# Nanobody variants against an HPt domain-containing protein

The target was an HPt domain-containing protein from Nitrospirota.

Target sequence: MQNSGDTAPEWLEGDKKLFSGIKNIFIKNVPSQMERLKDAFASNDISTIELLSHSIKGAAAMIGAMPLKEEAGKVEQAAMESDLDNARVCFEGMEREFKKTLSALQSS

Starting nanobody, numbered sequentially along the chain: EVQLVESGGGLVQAGGSLRLFCAASGFPIRDHPMAWLRQAPGKRREWVALIFPEGDTLYADSVKDRFTISRDNAKNTVSLQMNSLKPEDTAIYFCARLEDARLWLWGQGTQVTVSS

This is the structural model for those sequences.
Amino acid sequence: MQNSGDTAPEWLEGDKKLFSGIKNIFIKNVPSQMERLKDAFASNDISTIELLSHSIKGAAAMIGAMPLKEEAGKVEQAAMESDLDNARVCFEGMEREFKKTLSALQSS
Amino acid sequence: EVQLVESGGGLVQAGGSLRLFCAASGFPIRDHPMAWLRQAPGKRREWVALIFPEGDTLYADSVKDRFTISRDNAKNTVSLQMNSLKPEDTAIYFCARLEDARLWLWGQGTQVTVSS
Repeated sequence: MQNSGDTAPEWLEGDKKLFSGIKNIFIKNVPSQMERLKDAFASNDISTIELLSHSIKGAAAMIGAMPLKEEAGKVEQAAMESDLDNARVCFEGMEREFKKTLSALQSS
Repeated sequence: EVQLVESGGGLVQAGGSLRLFCAASGFPIRDHPMAWLRQAPGKRREWVALIFPEGDTLYADSVKDRFTISRDNAKNTVSLQMNSLKPEDTAIYFCARLEDARLWLWGQGTQVTVSS
């Protein structure tokens, strides 16, 4: 009994109500996750940095926000390597892409 | 080794109820958005319900207020309670894991048949 998959972004965009619902959940949850991520950086909490960057990467993937997904992945990877300095550098890009993504979602 | 196994399907009269179960192995369901999909004869597979790690849920309009998705993280299962079933709910129902925007992984499905 093996799983098989379809690409989610094309399917999601073809169902406007589903995509709208997923966008609304992103708008509901991800801003607070970004604030919690800032707090985790302030406290050098590497495990929380990894957890939240992974969660935001997944949320970005679900809405097709590929630049944000990419930047979140860089933060996640740096956290997995315990490279807090690199994670902080990557977080700057992640913040910029989050703002672009949020603005685009709220204006559509 | 990732596996999703659906169960609980069967034949039921219109107006009746069924509860579907999805047993997941190889990963913890708490970390992933999970979904139920369905495919009626001659139709494309469509989404039915989603549940997110934070607990938020989404339902297709055709099943809203009749179906409830839930999960049990301790048993690593996802459930779909289906009430007020209609003949148009007849389909193979699939449990799915959403890995990223490009990939939905699903099981073999369980048949639900609603007779009038």

All structures and binding effects described here were computed, and none was measured.

## The end of CDR3

The first variant, p.Leu105Ile, changed a CDR3 leucine that rested against target Asn3. The prediction was essentially unchanged, so the starting nanobody remained the working design. Isoleucine only grazed Asn3, suggesting that this contact with the target's terminal loop mattered little.

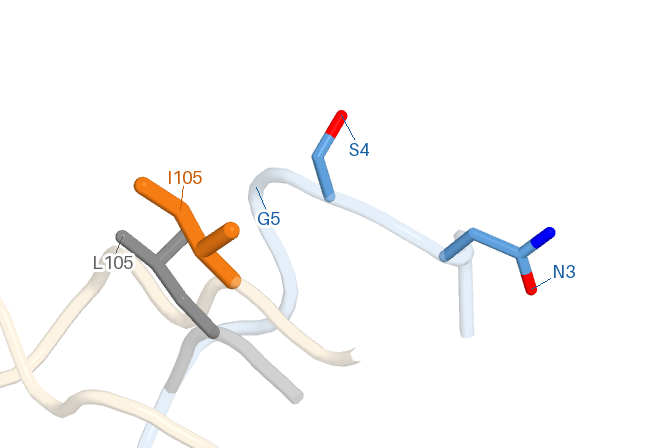
Substitution p.Leu105Ile near target Asn3, Ser4 and Gly5, with the old side chain gray, the new one orange and target residues blue. These views use one predicted model apiece and draw its polar contacts as dashes; a bond that most other predictions lack is treated as absent in the text.

## CDR2 and the helix around target Ile25

Binder Asp56 lay against target Ile25, formed a salt bridge with Lys28 and hydrogen-bonded to Asn29. With p.Asp56Ser, the design came out behind in the prediction. Serine kept the Ile25 and Asn29 contacts but lost the salt bridge, the likely cost, and binder Glu54 also lost its bond to target Gln33.

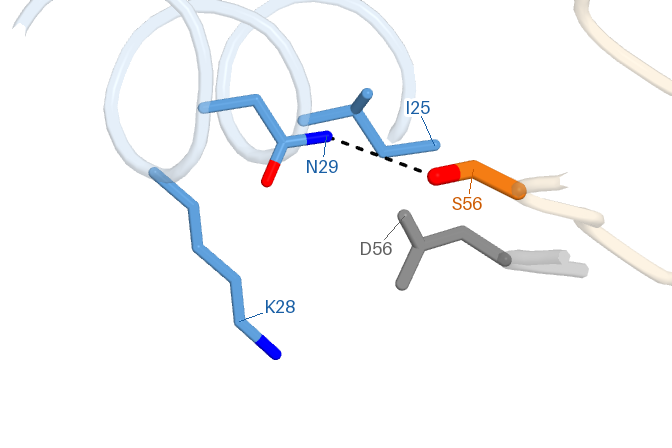
Substitution p.Asp56Ser with target Ile25, Lys28 and Asn29.

Next, p.Asp56Gln put a longer, neutral side chain among the same three target residues. It too was a poorer predicted binder. Only the Lys28 salt bridge disappeared, pointing to charge as aspartate's advantage.

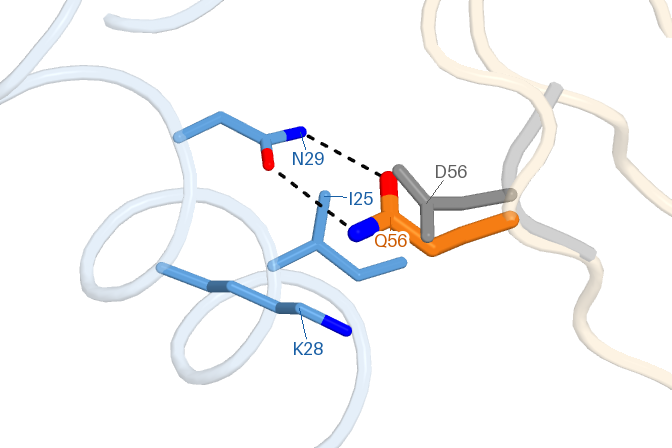
Substitution p.Asp56Gln with target Ile25, Lys28 and Asn29.

One variant combined p.Leu58Lys in CDR2 with p.Leu98Asp in CDR3. Leu58 had covered target Gly21, Ile22 and Ile25, while Leu98 touched Met62. The pair fell far behind in the prediction, and the nanobody could not be placed reliably on the target. Burying charges against nonpolar surfaces was probably costly, though neither substitution could be blamed individually.

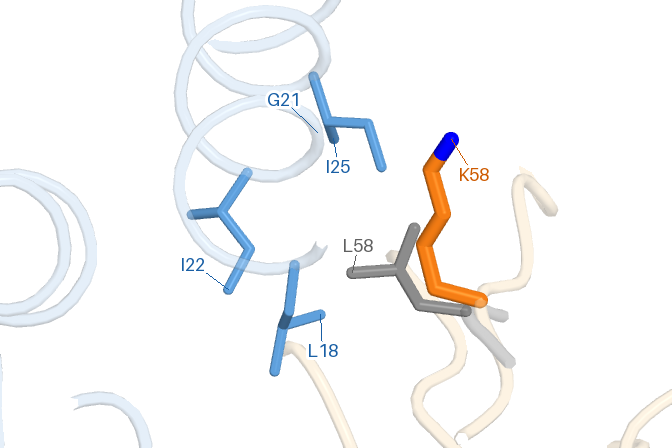
Substitution p.Leu58Lys with target Leu18, Gly21, Ile22 and Ile25.

## The CDR1 and CDR3 contacts

In CDR1, p.Asp31Arg replaced an aspartate that had no persistent contact with the target. This variant came out ahead in the prediction and became the working design. Arginine formed a salt bridge with target Glu50 and lay against His54, with a backbone hydrogen bond to it as well. Its length and positive charge apparently suited an acidic site that aspartate could not use.

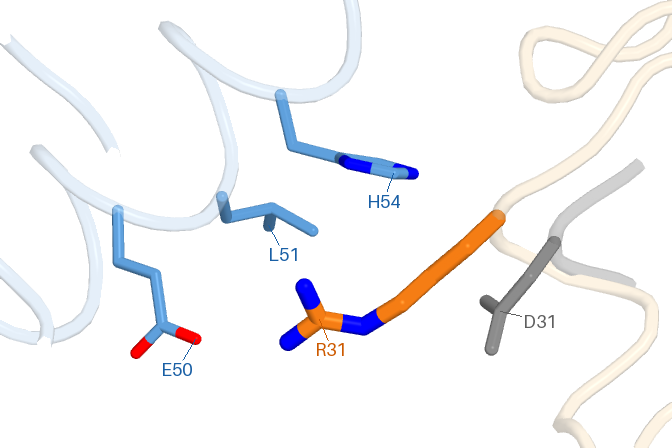
Substitution p.Asp31Arg with target Glu50, Leu51 and His54.

CDR3 residue Ala101 shared a backbone-to-backbone hydrogen bond with target Ala61. Introducing p.Ala101Arg left predicted binding about level, and it was not kept. Arginine gave up that bond but reached target Leu12, Phe19 and Met62. The cost of placing a charge among these hydrophobic residues may have offset the added packing.

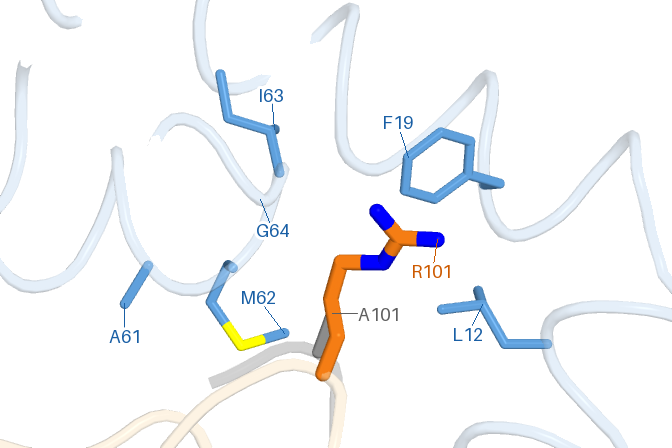
Substitution p.Ala101Arg with target Leu12, Phe19, Ala61, Met62, Ile63 and Gly64.

The same alanine, with its bond to target Ala61, was then changed by p.Ala101Tyr. The result was a poorer predicted binder. Tyrosine retained the bond and touched target Glu13, Met62, Gly64 and Met66, missing Leu12 and Phe19. These contacts did not explain the loss, though they showed that added bulk was not enough.

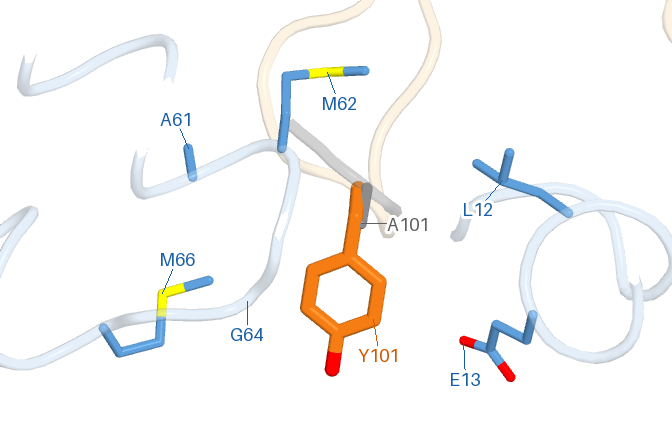
Substitution p.Ala101Tyr with target Leu12, Glu13, Ala61, Met62, Gly64 and Met66.

Back in CDR1, p.Arg31Tyr exchanged the arginine engaging target Glu50 and His54 for an aromatic ring. The prediction put it behind the working design. Tyrosine touched only target Leu51, which probably could not compensate for the lost salt bridge and hydrogen bond.

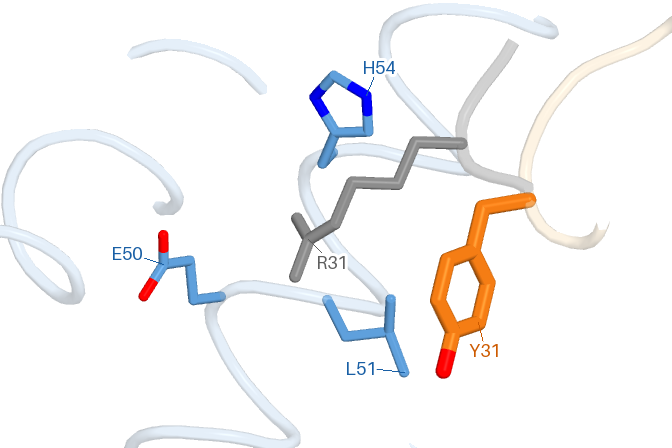
Substitution p.Arg31Tyr with target Glu50, Leu51 and His54.

CDR3 residue Leu103 had no lasting target contact before p.Leu103Phe. The variant finished about even in the prediction and was set aside. Phenylalanine met target Pro9 and Trp11, but binder Trp47 and Trp104 both lost contact with Trp11, so the gains and losses may have cancelled.

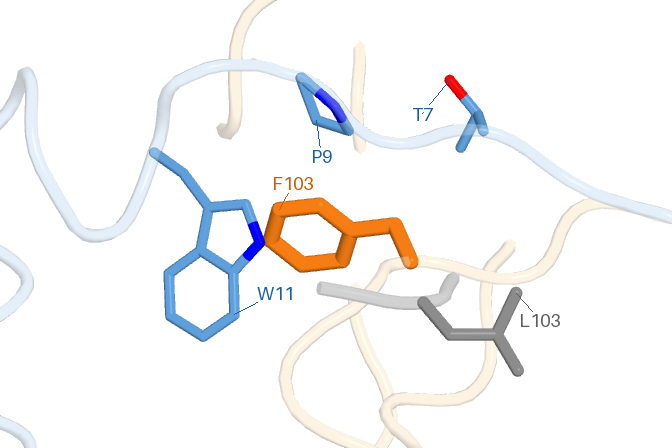
Substitution p.Leu103Phe with target Thr7, Pro9 and Trp11, the old binder superimposed on the new pose.

## CDR2 from target Ser55 to Ile22

Binder Glu54 hydrogen-bonded to target Gln33 and Ser55. Shortening it through p.Glu54Ala gave a poorer predicted binder. Alanine merely brushed target Asn29, and its inability to form either side-chain bond was the likely reason.

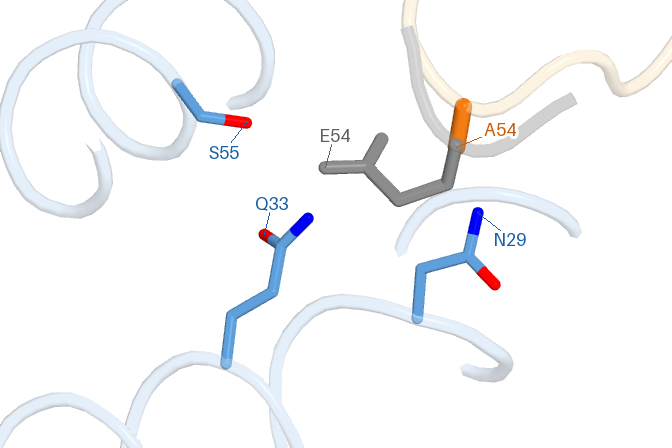
Substitution p.Glu54Ala with target Asn29, Gln33 and Ser55.

Next door, p.Pro53Met replaced a proline that made no consistent target contact. This was a better predicted binder and took over as the working design. Methionine settled against target Ser55, while binder Arg31 gained another hydrogen bond to His54 and a salt bridge with Glu76. The benefit may have come from both direct packing and better positioning of the arginine.

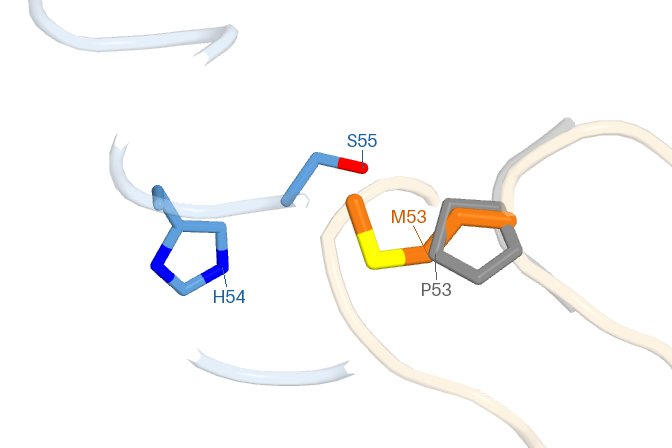
Substitution p.Pro53Met with target His54 and Ser55.

The substitutions p.Asp56Tyr and p.Leu58Met came together, altering the partner of target Lys28 and the leucine over Gly21, Ile22 and Ile25. This variant came out far behind in the prediction. Methionine preserved the leucine's contacts and added target Leu18, whereas tyrosine held Asn29 but lost Ile25 and Lys28. The missing salt bridge fitted the earlier results at position 56, but methionine may also have contributed.

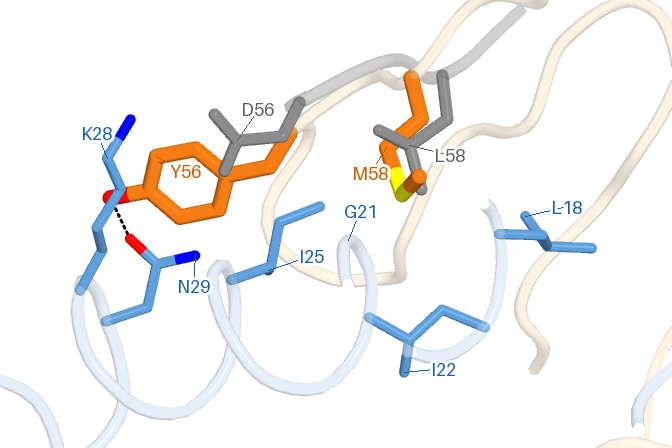
Substitutions p.Asp56Tyr and p.Leu58Met with target Leu18, Gly21, Ile22, Ile25, Lys28 and Asn29.

With p.Leu58Thr, only the leucine spanning target Gly21, Ile22 and Ile25 changed. The design was a much poorer predicted binder. Threonine reached just Ile25, and binder Leu50 lost target Leu18. A short, polar side chain seemingly left too much of this hydrophobic helix face uncovered.

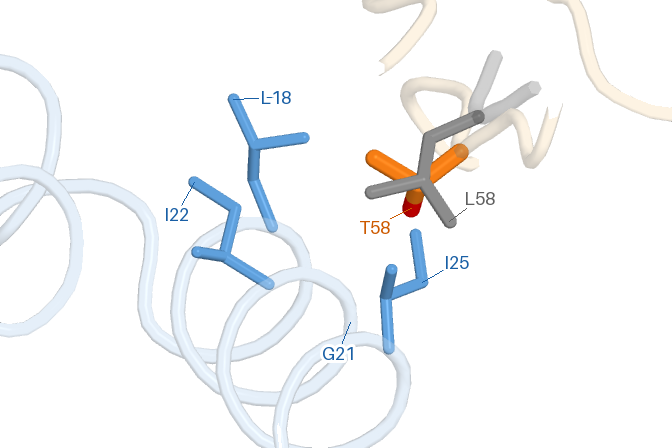
Substitution p.Leu58Thr with target Leu18, Gly21, Ile22 and Ile25.

The substitution p.Glu54Gln removed the charge from the residue bonded to target Gln33 and Ser55. Predicted binding hardly moved, and glutamate stayed. Glutamine kept the Ser55 bond alone. Taken with the alanine result, this suggested that polar reach mattered more here than charge.

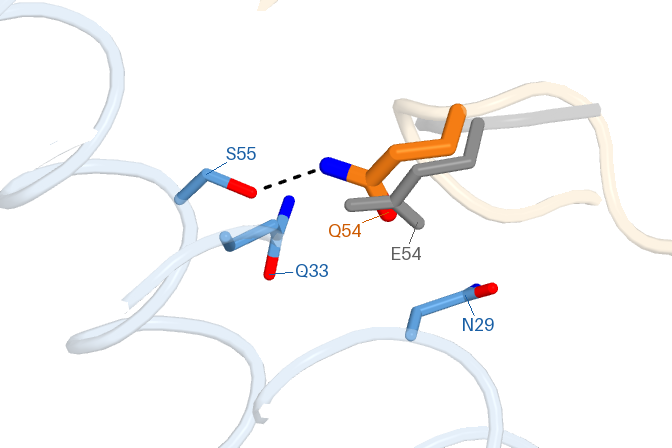
Substitution p.Glu54Gln with target Asn29, Gln33 and Ser55.

## The surface around target Met62

In CDR3, p.Ala101Phe was paired with p.Leu103Phe. Ala101 now only skimmed target Ala8, Pro9 and Ala61, and Leu103 still lacked a regular partner. The pair came out ahead in the prediction, and both entered the working design.

Phe101 nestled among target Leu12, Glu13, Leu18, Phe19, Ile22 and Met62, while Phe103 touched Asp6. Binder Arg102 gained a salt bridge with target Glu13, and binder Asp100 lost one with Lys69. A ring with neither arginine's charge nor tyrosine's hydroxyl plausibly suited this largely hydrophobic pocket. Still, although p.Leu103Phe had been neutral in an earlier design, p.Ala101Phe was never tried alone, so the credit belonged to the pair.

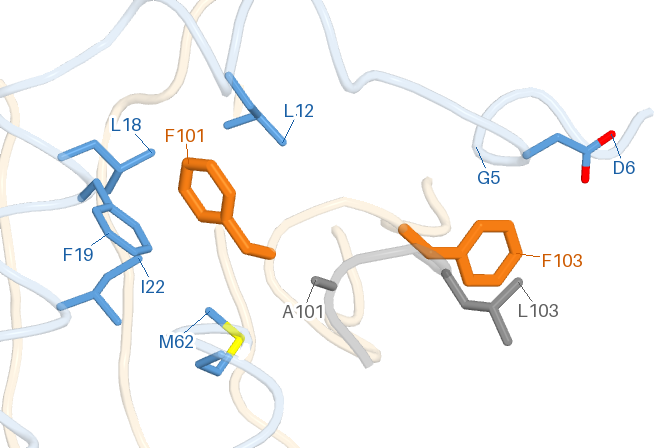
Substitutions p.Ala101Phe and p.Leu103Phe with target Gly5, Asp6, Leu12, Leu18, Phe19, Ile22 and Met62.

CDR1 residue Pro33 leaned on target Met62. The p.Pro33Glu variant roughly tied in the prediction and was not carried forward. Glutamate made only glancing contact with target Gly58, Ala59 and Met62, suggesting that the proline's packing was dispensable.

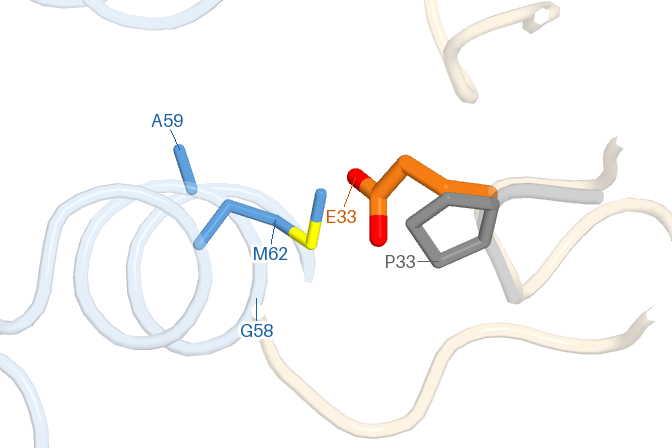
Substitution p.Pro33Glu with target Gly58, Ala59 and Met62.

In CDR2, p.Phe52Ala removed a ring that rested on target Ile25. The prediction placed it behind the working design. Alanine still touched Ile25, but binder Leu50 lost target Leu18, Phe101 lost Ile22 and Arg102 lost Glu13, while some other CDR3 contacts formed. The ring may therefore have helped seat the surrounding interface.

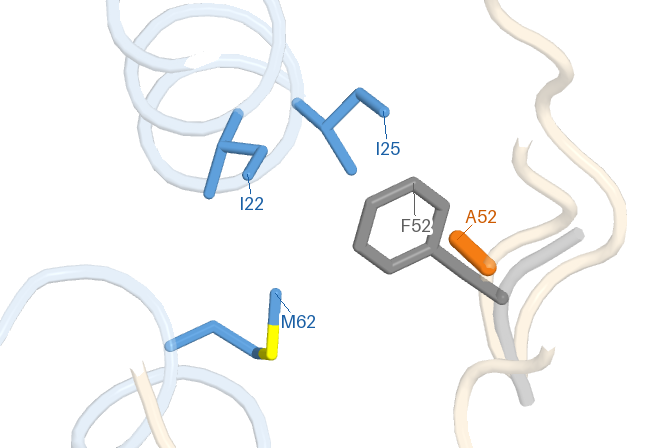
Substitution p.Phe52Ala with target Ile22, Ile25 and Met62.

## What the target favors

The best design carried p.Asp31Arg, p.Pro53Met, p.Ala101Phe and p.Leu103Phe. It was a far better predicted binder than the starting nanobody, with a confidently modelled interface.

Final sequence: EVQLVESGGGLVQAGGSLRLFCAASGFPIRRHPMAWLRQAPGKRREWVALIFMEGDTLYADSVKDRFTISRDNAKNTVSLQMNSLKPEDTAIYFCARLEDFRFWLWGQGTQVTVSS

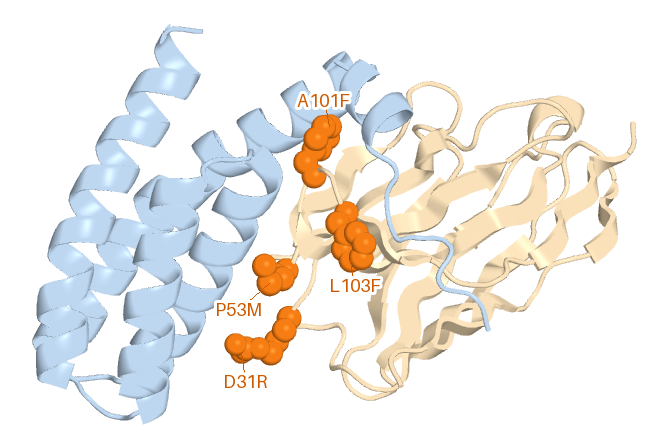
The final complex, with the target pale blue, the binder pale orange and side chains that differ from the start as orange spheres.

The predictions favored substantial hydrophobic side chains over the target's nonpolar face: binder Leu58 across Gly21, Ile22 and Ile25, Phe52 against Ile25, and Phe101, in combination with Phe103, in the pocket lined by Leu12, Leu18, Phe19, Ile22 and Met62. Around that core, they favored a negative charge at binder position 56 for target Lys28, and arginine at 31 for Glu50, His54 and Glu76. Near target Ser55, they preferred methionine to proline at 53 and a long hydrogen-bonding side chain at 54.

Binder positions 33 and 105 tolerated the substitutions tried. The changes to avoid, by these predictions, were shrinking 52, 54 or 58, removing the charge at 31 or 56, placing tyrosine at 101, and charging 58 and 98 together.